# Editing a nanobody against a Maribacter lipocalin-like protein

A methionine in a loop, its flexible, greasy side chain within reach of several binder residues, is the landmark of this site. The target is a lipocalin-like protein from Maribacter, and the binder is a 116-residue nanobody. The structures are models, and every reported effect on binding comes from computation, not experiment.

Target sequence: MKISISILLLFFLTCQKDDVFYDTPIDETGIVGEWLLKETYISPGGETDWKDVAEGHMYLFRSDGSFQKTATATTPGQTGDYEINENELILYVNNDTAKDTLGFNANFNDVKTILTLSPTYPNMCIEGCYYRYKKQ

Starting nanobody: EVQLVESGGGLVQAGGSLRLFCAASGFTVSNKFIAWLRQAPGKRREWVALIIARDITSYADSVKDRFTISRDNAKNTVSLQMNSLKPEDTAIYFCARNLSVSSFLWGQGTQVTVSS

The predicted pose of the binder on its target:
């Protein structure tokens, strides 16, 4: 049956067309949920060790594009909106005077239970600054 | 297969201008984090300009108001316009992207030499 070749070509074209022009939907990225800071890796220059965080803050990322960051004993909480595309996370943090923009490189493990962040904006971290979160 | 290639470097008089190009292959530059960094002889590598999603940009204080980073999605390039060049801007310039949180993709670099 020669119809199969024409059908395969059509499916190929439609799949490529759908993927070219749009960001991944937020629900498909794996970021929606609660993420507890568990470890940090802050290099002074060269290799160091991952350090456990006893009472880390938590991020809550919602499917509507809003986020919250919990307060700690030393740091106030935050609210705002976010975008994520592939491995780039951008936070638009509410404050009294304006929204502050924070950018991160974001990587998930394969099963989307570990999220690692590294700052990219407004300042890039060259030496190695990694924040590891576990999904709750 | 993923690659960045810098070009446009050269010798220029102080006060002059130069435009660097970063050509990407194996990925699209659209809405990606791309950085320009530089390394002068005997100094550590430092970032000079950053661009992230929505073409939001940041600059190191030493180059602010003189350098402009921009993106051309049709050509799949990121460029660095450098104006009012100073001898202190002499360095090898690199463009870079994270492959992962701990891994960078770098180009070979392009030499910029600013004579007095």
């Amino acid at each position: 049956m020669k119809i199969s070749i024409s059908i395969l070509l059509l499916f190929f074209l439609t799949c490529q067309k759908d993927d070219v022009f749009y960001d991944t939907p937020i629900d498909e990225t794996g970021i929606v949920g609660e993420w507890l800071l568990k470890e940090t890796y802050i290099s002074p220059g060269g290799e160091t060790d991952w350090k456990d965080v006893a009472e880390g803050h938590m991020y809550l990322f919602r499917s509507d594009g809003s986020f919250q960051k919990t307060a700690t004993a030393t740091t106030p909480g935050q609210t705002g909106d976010y975008e994520i595309n592939e491995n780039e996370l951008i936070l638009y943090v509410n404050n009294d005077t304006a929204k502050d923009t924070l950018g991160f490189n974001a990587n998930f493990n394969d099963v989307k239970t570990i999220l690692t962040l590294s700052p990219t904006y407004p300042n890039m971290c060259i030496e190695g600054c990694y924040y590891r979160y576990k999904k709750q | 297969e993923v690659q960045l290639v810098e070009s446009g470097g050269g010798l220029v008089q102080a006060g002059g201008s130069l435009r660097l190009f970063c050509a990407a292959s194996g990925f699209t530059v659209s809405n990606k984090f791309i950085a320009w960094l530089r390394q002068a002889p005997g100094k550590r590598r430092e970032w000079v300009a950053l661009i992230i999603a929505r073409d939001i940009t940041s600059y190191a204080d030493s180059v602010k108001d003189r350098f402009t980073i921009s993106r051309d999605n049709a050509k799949n390039t990121v460029s660095l316009q450098m104006n009012s060049l100073k001898p202190e801007d002499t360095a090898i310039y690199f463009c870079a992207r994270n492959l992962s949180v701990s891994s960078f993709l770098w180009g070979q670099g392009t030499q910029v030499t600013v004579s007095s």

Numbering runs sequentially along each chain, not by an antibody scheme. At the start, the target's Met124 lies against the binder's Phe33, Leu37, Trp47, Leu50 and Phe104. Of the binder's three variable loops, CDR1 and CDR2 reach the target's Glu83, Glu88 and Tyr121, while CDR3 crosses the strands bearing Asn105 and Tyr130. All edits are in the binder, and each mutant is compared with the parent sequence, the best design up to that point.

1. What do p.Asn31His, p.Arg54Ser, p.Thr57Lys and p.Phe104Ile do together? Prediction: the mutant binds much more weakly. In the parent, Arg54 forms a salt bridge with the target's Glu83 and Phe104 rests on Met124, while Asn31 and Thr57 only graze the target. Serine cannot supply that charge, a plausible cost, but the model finds no reliable placement for this mutant.

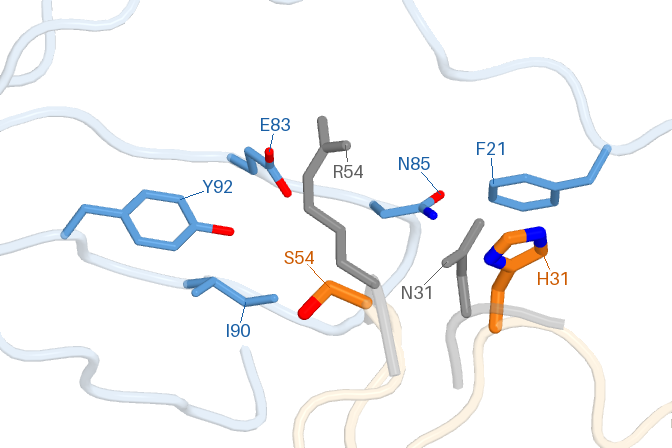
Edits p.Arg54Ser and p.Asn31His near the target's Phe21, Glu83 and Ile90, with old side chains gray, new ones orange and target residues blue. Dashes in these pictures mark polar contacts in a single prediction; the text counts only contacts that most of the models share.

2. How does the binder take p.Ala53Phe in CDR2 with p.Ser102Leu in CDR3? Prediction: it binds about as tightly as before, and the parent stays. Where alanine hardly reached, Phe53 covers the target's Glu83, Asn85, Glu88 and Ile90 and makes a backbone hydrogen bond to Glu88. Leu102 meets Tyr130, as serine did. Losing the binder's Arg97 salt bridge to Glu86 and its Leu50 contact with Asn123 may offset the gains.

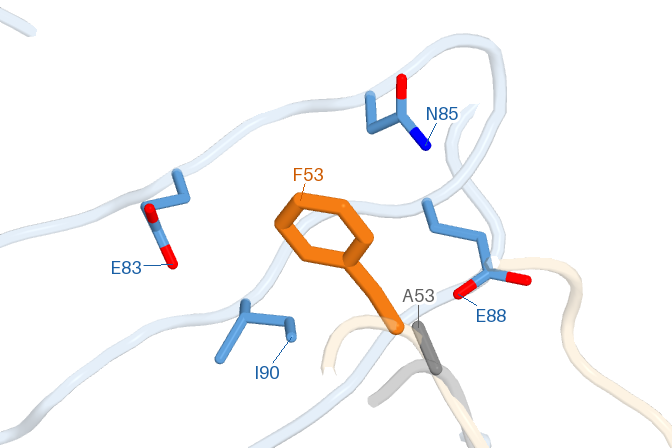
Edit p.Ala53Phe with the target's Glu83, Asn85, Glu88 and Ile90.

3. What follows from p.Ala53Phe, p.Arg54Tyr, p.Ile56Met and p.Thr57Val, all in CDR2? Prediction: far weaker binding, with no dependable model of the complex. Tyrosine removes the positive charge facing the target's Glu83, and methionine replaces the branched Ile56 that leaned on Tyr121. Phe53 was tolerated in mutant 2, so suspicion falls on the other edits or the combination.

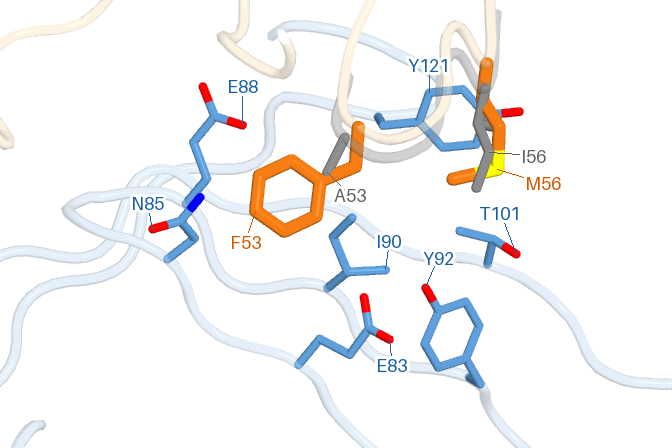
Edits p.Ile56Met and p.Ala53Phe with target residues including Glu88, Ile90 and Tyr121.

4. What about p.Asn31His, p.Arg54Tyr, p.Arg97Asn and p.Val101Thr? Prediction: this mutant binds much more weakly, and its position on the target is uncertain. The arginines that paired with the target's Glu83 and Glu86 are both gone. Val101, which nestled among Asn105, Asn107, Thr116, Ser118 and Tyr130, trades a methyl for a hydroxyl that is costlier to bury. Any of these could contribute.

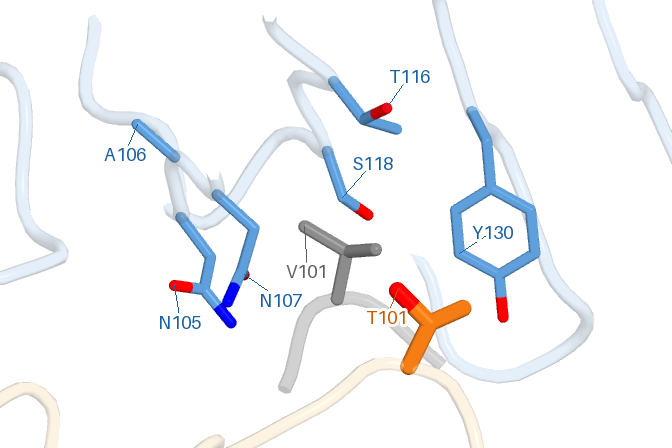
Edit p.Val101Thr, laid onto the parent's pose, with the target's Asn105, Asn107, Thr116, Ser118 and Tyr130.

5. Does pairing p.Ala53Phe with p.Asn98Gln in CDR3 change anything? Prediction: binding is essentially unchanged, so neither edit is kept. Phe53 again spreads over the target's Glu83, Asn85, Glu88 and Ile90. Gln98 retains the contact with Asn105 and adds a backbone hydrogen bond to it. Around the target's Met124, the binder's Ala35 moves in while Phe33 and Leu37 lose touch, which suggests contacts are merely being traded.

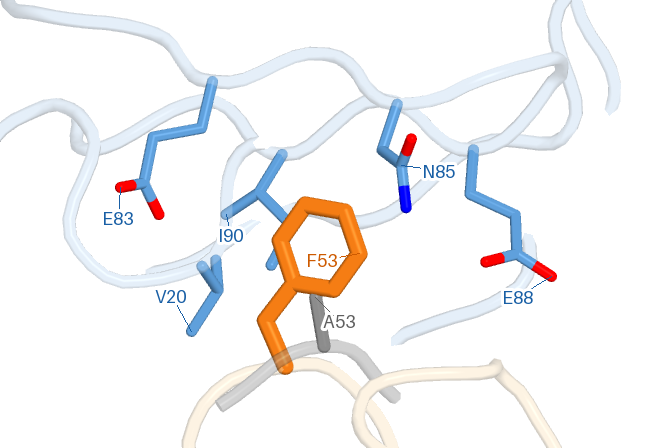
Edit p.Ala53Phe beside the target's Val20, Glu83, Asn85, Glu88 and Ile90.

6. How do p.Lys32Ile, p.Ser58Asn, p.Asn98Gln and p.Ser100Gly fare? Prediction: the mutant binds more tightly and becomes the parent sequence, carrying all four edits forward. Ile32, like the lysine, only skims the target's Glu86 and Glu88. Asn58 keeps the Tyr121 contact and the hydrogen bond to Pro122's backbone, and Gln98 stays against Asn105. Gly100 gives up serine's backbone hydrogen bond to Asn105, while the binder's Ser102 gains one to Tyr130. Glycine may let CDR3 settle differently, but no edit can be credited alone.

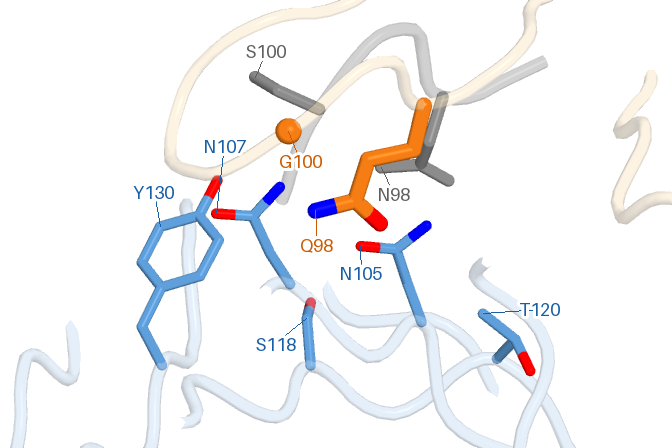
Edits p.Asn98Gln and p.Ser100Gly with target residues including Asn105, Asn107 and Tyr130.

7. What is the effect of p.Arg54Lys with p.Phe104Arg? Prediction: binding is far weaker. Lys54 preserves the salt bridge to the target's Glu83 and also touches Ile90. Arg104 abandons phenylalanine's contact with Met124 and hydrogen-bonds to the backbone of Cys125, while the binder's Val101 and Ser102 lose their hold on Tyr130. A charged group probably suits this greasy spot poorly, though the lysine may share the blame.

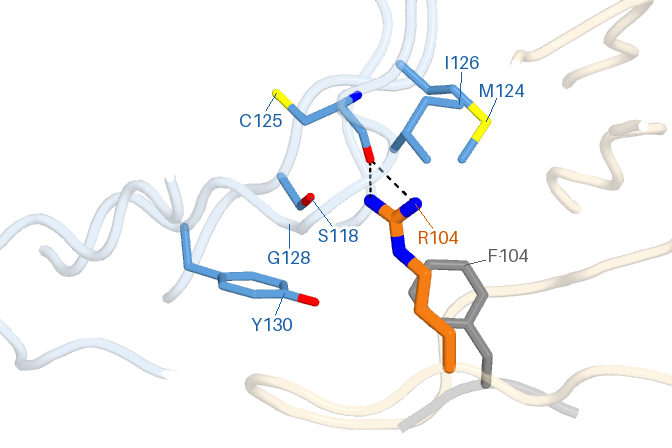
Edit p.Phe104Arg with target residues including Met124, Cys125 and Tyr130.

8. Where do p.Arg54His and p.Gln98Val lead? Prediction: to a mutant that binds more weakly. His54, shorter and mostly uncharged, offers the target's Glu83 a hydrogen bond in place of a salt bridge. Val98 touches Asn105 and Met124 and makes a backbone hydrogen bond to Asn105, but the binder's Phe33 and Phe104 both come off Met124. The lost charge and the displaced rings are both plausible costs.

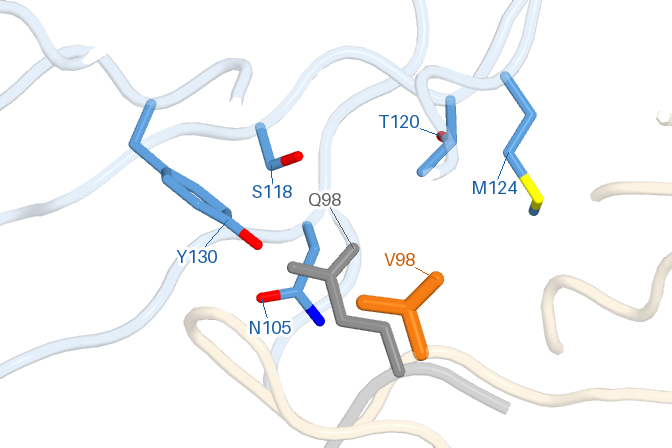
Edit p.Gln98Val with target residues including Asn105, Ser118 and Met124.

9. What happens with p.Leu50Trp and p.Thr57Arg in CDR2? Prediction: much weaker binding, without a trustworthy docked arrangement. The parent's Leu50 sits against the target's Asn123, whereas Thr57 just brushes Tyr121. Both replacements are considerably larger, and tryptophan may crowd the target's loop, although there are no new contacts to check that against.

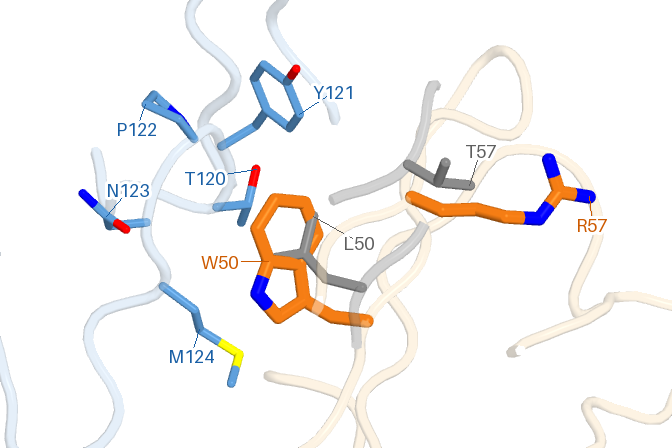
Edits p.Leu50Trp and p.Thr57Arg with the target's Thr120 through Met124.

10. How does CDR1 respond to p.Ser30Asp and p.Ile32Pro? Prediction: the mutant binds far more weakly and cannot be placed with confidence. The old contacts do not explain this, since Ser30 has no steady partner and Ile32 hardly meets the target's Glu86 and Glu88. Proline might distort the backbone beside the binder's Phe33, or aspartate might be repelled by this acidic patch.

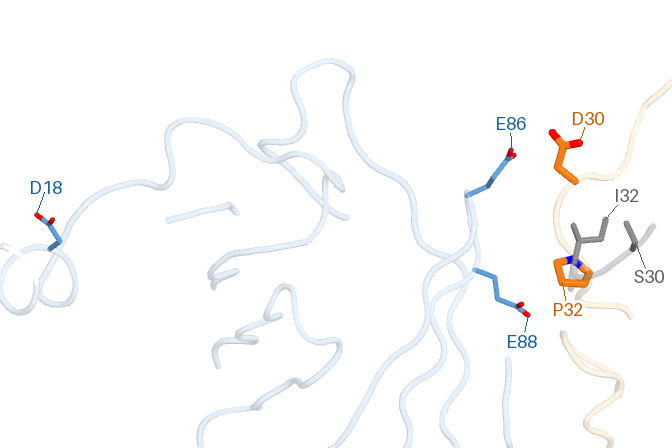
Edits p.Ile32Pro and p.Ser30Asp with the target's Asp18, Glu86 and Glu88.

11. What comes of p.Ile52Leu in CDR2 and p.Phe104Trp in CDR3? Prediction: the mutant binds more weakly. Ile52 spanned the target's Ile90 and Tyr121; leucine keeps Tyr121 but exchanges Ile90 for the charged Glu88, arguably a poorer partner for a hydrocarbon. Trp104 still rests on Met124. The binder's Ala53 gains a backbone hydrogen bond to Glu88, and its Leu50 slips off Asn123. Shape seems to matter even when chemistry is conserved.

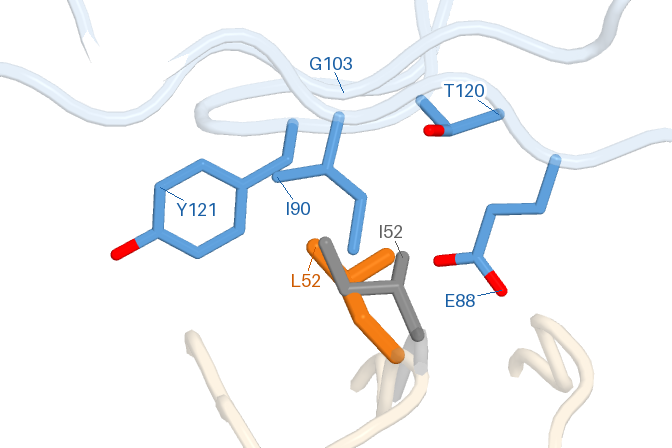
Edit p.Ile52Leu with target residues including Glu88, Ile90 and Tyr121.

12. What do p.Thr28Tyr, p.Arg54Asn, p.Arg97Asn and p.Gly100Thr add up to? Prediction: a large shift toward weaker binding, with no settled pose. Thr28, Arg97 and Gly100 make only glancing contacts in this parent, so the clearest loss is Arg54's salt bridge to the target's Glu83. Threonine could also restrict a backbone that glycine left flexible.

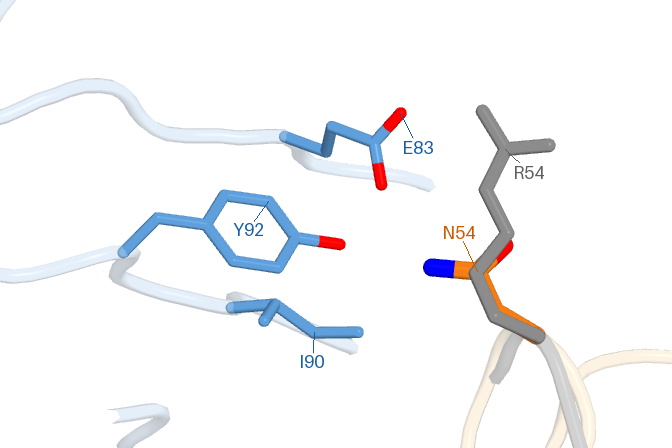
Edit p.Arg54Asn, laid onto the parent's pose, with the target's Glu83, Ile90 and Tyr92.

13. And p.Ile32Thr, p.Phe33Tyr, p.Leu50Tyr and p.Ser102Ala? Prediction: the mutant binds much more weakly, and the modelled complex is unreliable. In the parent, Phe33 lies on the target's Thr120 and Met124, with Leu50 at neighboring Asn123. Two tyrosines may bring more bulk and polarity than this region accepts. Ser102 bonds to Tyr130 through backbone, which alanine could in principle preserve.

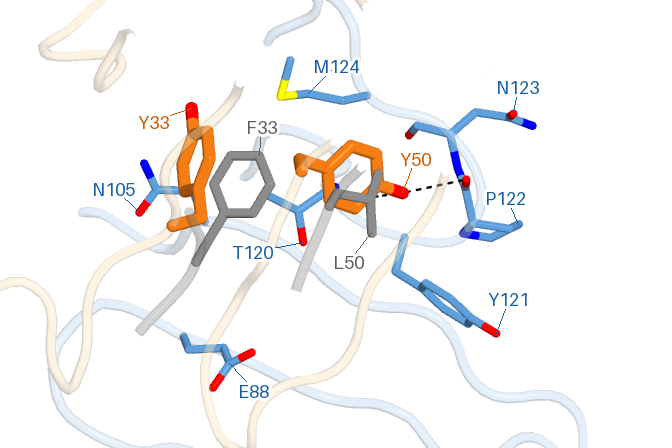
Edits p.Leu50Tyr and p.Phe33Tyr with the target's Glu88, Asn105 and Thr120 through Met124.

14. What results from p.Leu50Val with p.Ile52Arg? Prediction: far weaker binding, and no convincing fit to the target. Valine shortens the side chain that reached the target's Asn123. Arginine puts a long, charged group where isoleucine lay between Ile90 and Tyr121, likely a mismatch even with Glu88 close by.

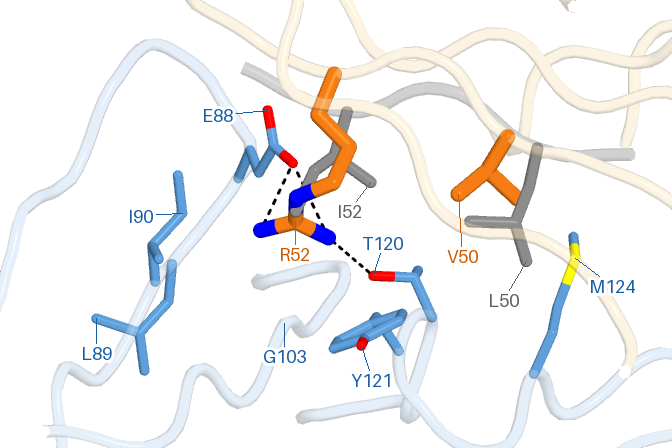
Edits p.Ile52Arg and p.Leu50Val with target residues including Ile90, Tyr121 and Met124.

15. How does a mutant carrying p.Phe33Tyr, p.Leu50Pro, p.Thr57Asn and p.Leu99Ile compare? Prediction: it binds much more weakly, with its placement left in doubt. Thr57 and Leu99 are marginal contacts, which points toward Phe33 and Leu50, both facing the target's Met124 loop. Tyrosine adds a hydroxyl there, and proline removes a backbone hydrogen-bond donor, possibly disturbing the nanobody's own strand.

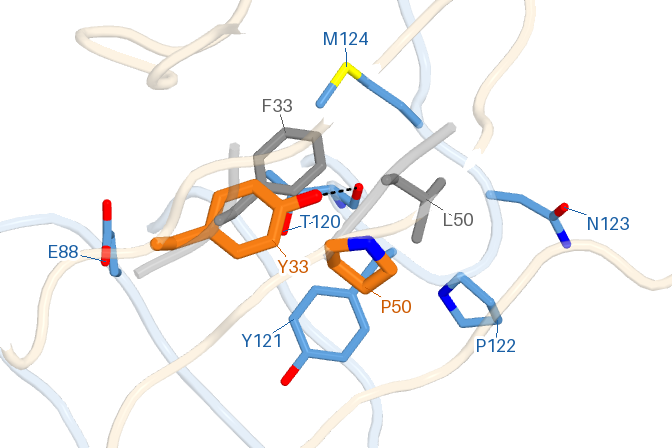
Edits p.Phe33Tyr and p.Leu50Pro with the target's Glu88 and Thr120 through Met124.

16. What do the adjacent CDR3 edits p.Ser102Leu and p.Ser103Asp do? Prediction: the mutant binds more tightly, and it takes over as the parent sequence. Leu102 keeps the backbone hydrogen bond to the target's Tyr130 and lays its side chain against Tyr41 and Tyr130, while the binder's Val101 now reaches Trp50. Asp103 grazes Tyr130, where serine had no steady partner. Nonpolar contact with these rings is a likely benefit, but Leu102 brought no net gain in mutant 2, so context or Asp103 may matter too.

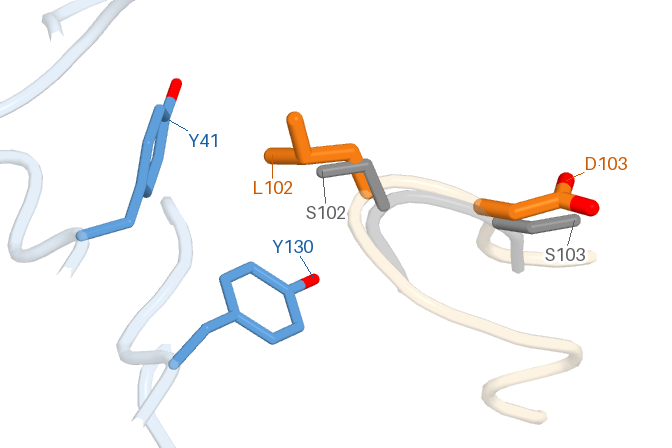
Edits p.Ser102Leu and p.Ser103Asp with the target's Tyr41 and Tyr130.

17. What is the outcome of p.Leu50Phe, p.Ile52Val, p.Gly100Asn and p.Leu102Ile? Prediction: much weaker binding, with no credible pose. The edits reshape side chains that met the target's Asn123, Ile90, Tyr121, Tyr41 and Tyr130, and replace a flexible glycine. Every mutant altering Leu50 has fared this way, hinting at a narrow fit, although none changes it alone.

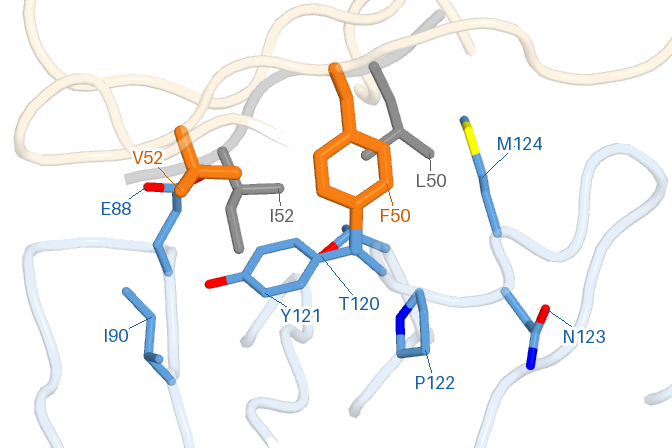
Edits p.Leu50Phe and p.Ile52Val with the target's Glu88, Ile90 and Thr120 through Met124.

18. What happens when p.Arg54Lys joins p.Leu102Asn? Prediction: the mutant binds more weakly. Lys54 maintains the salt bridge to the target's Glu83. Asn102 retains leucine's contacts with both tyrosines and adds a hydrogen bond to Tyr41, but the binder's Val101 loses Trp50. An amide may pay more to shed water than it regains, or lysine may be an imperfect stand-in for arginine's broad charged tip.

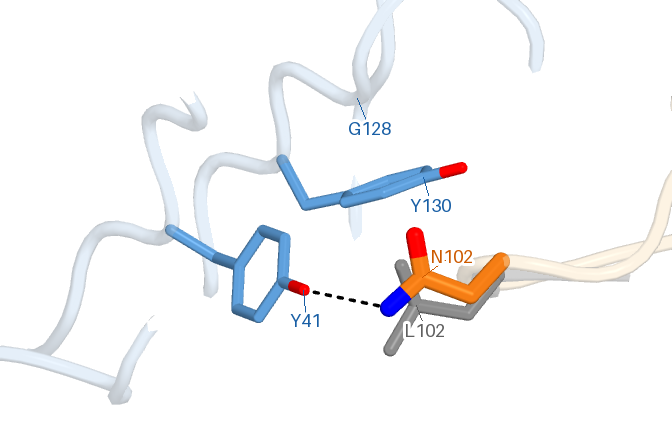
Edit p.Leu102Asn with the target's Tyr41, Gly128 and Tyr130.

The best design overall is mutant 16, which carries p.Lys32Ile, p.Ser58Asn, p.Asn98Gln, p.Ser100Gly, p.Ser102Leu and p.Ser103Asp. It is predicted to bind far more tightly than the starting nanobody, and its interface is modelled with confidence.

Final sequence: EVQLVESGGGLVQAGGSLRLFCAASGFTVSNIFIAWLRQAPGKRREWVALIIARDITNYADSVKDRFTISRDNAKNTVSLQMNSLKPEDTAIYFCARQLGVLDFLWGQGTQVTVSS

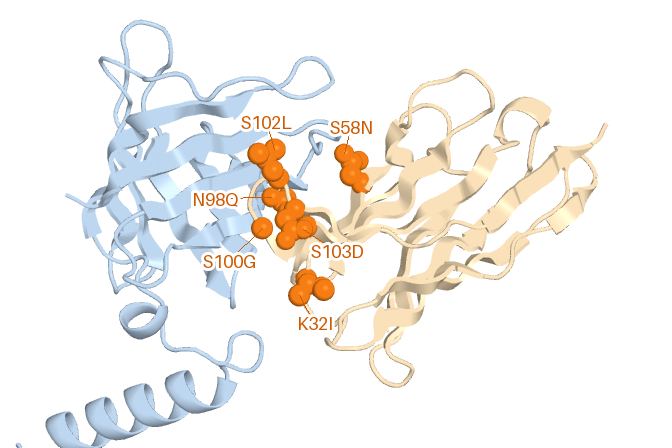
The whole final complex, with the target pale blue, the binder pale orange and side chains that differ from the start as orange spheres.

So what does this target want? Around its Asn123, Met124 and Ile126, the predictions favor a nonpolar cradle made of the binder's Phe33, Leu37, Trp47, Leu50 and Phe104. In CDR2 they favor Ile52 across the target's Ile90 and Tyr121, Ile56 and Asn58 against Tyr121, and arginine at 54 opposite Glu83. In CDR3 they favor Gln98, which meets the target's Asn105 and hydrogen-bonds to Ser118, then a flexible Gly100, and the aliphatic Val101 and Leu102 against the target's Tyr41, Trp50 and Tyr130.

The predictions disfavor replacing the binder's Arg54, even with lysine, resizing Leu50, adding a hydroxyl to Phe33, putting charge at 52 or 104, and placing proline at 32 or 50. Extra bulk at 53 adds contacts without a computed gain. Because every mutant combines edits, these preferences at individual positions remain inferences.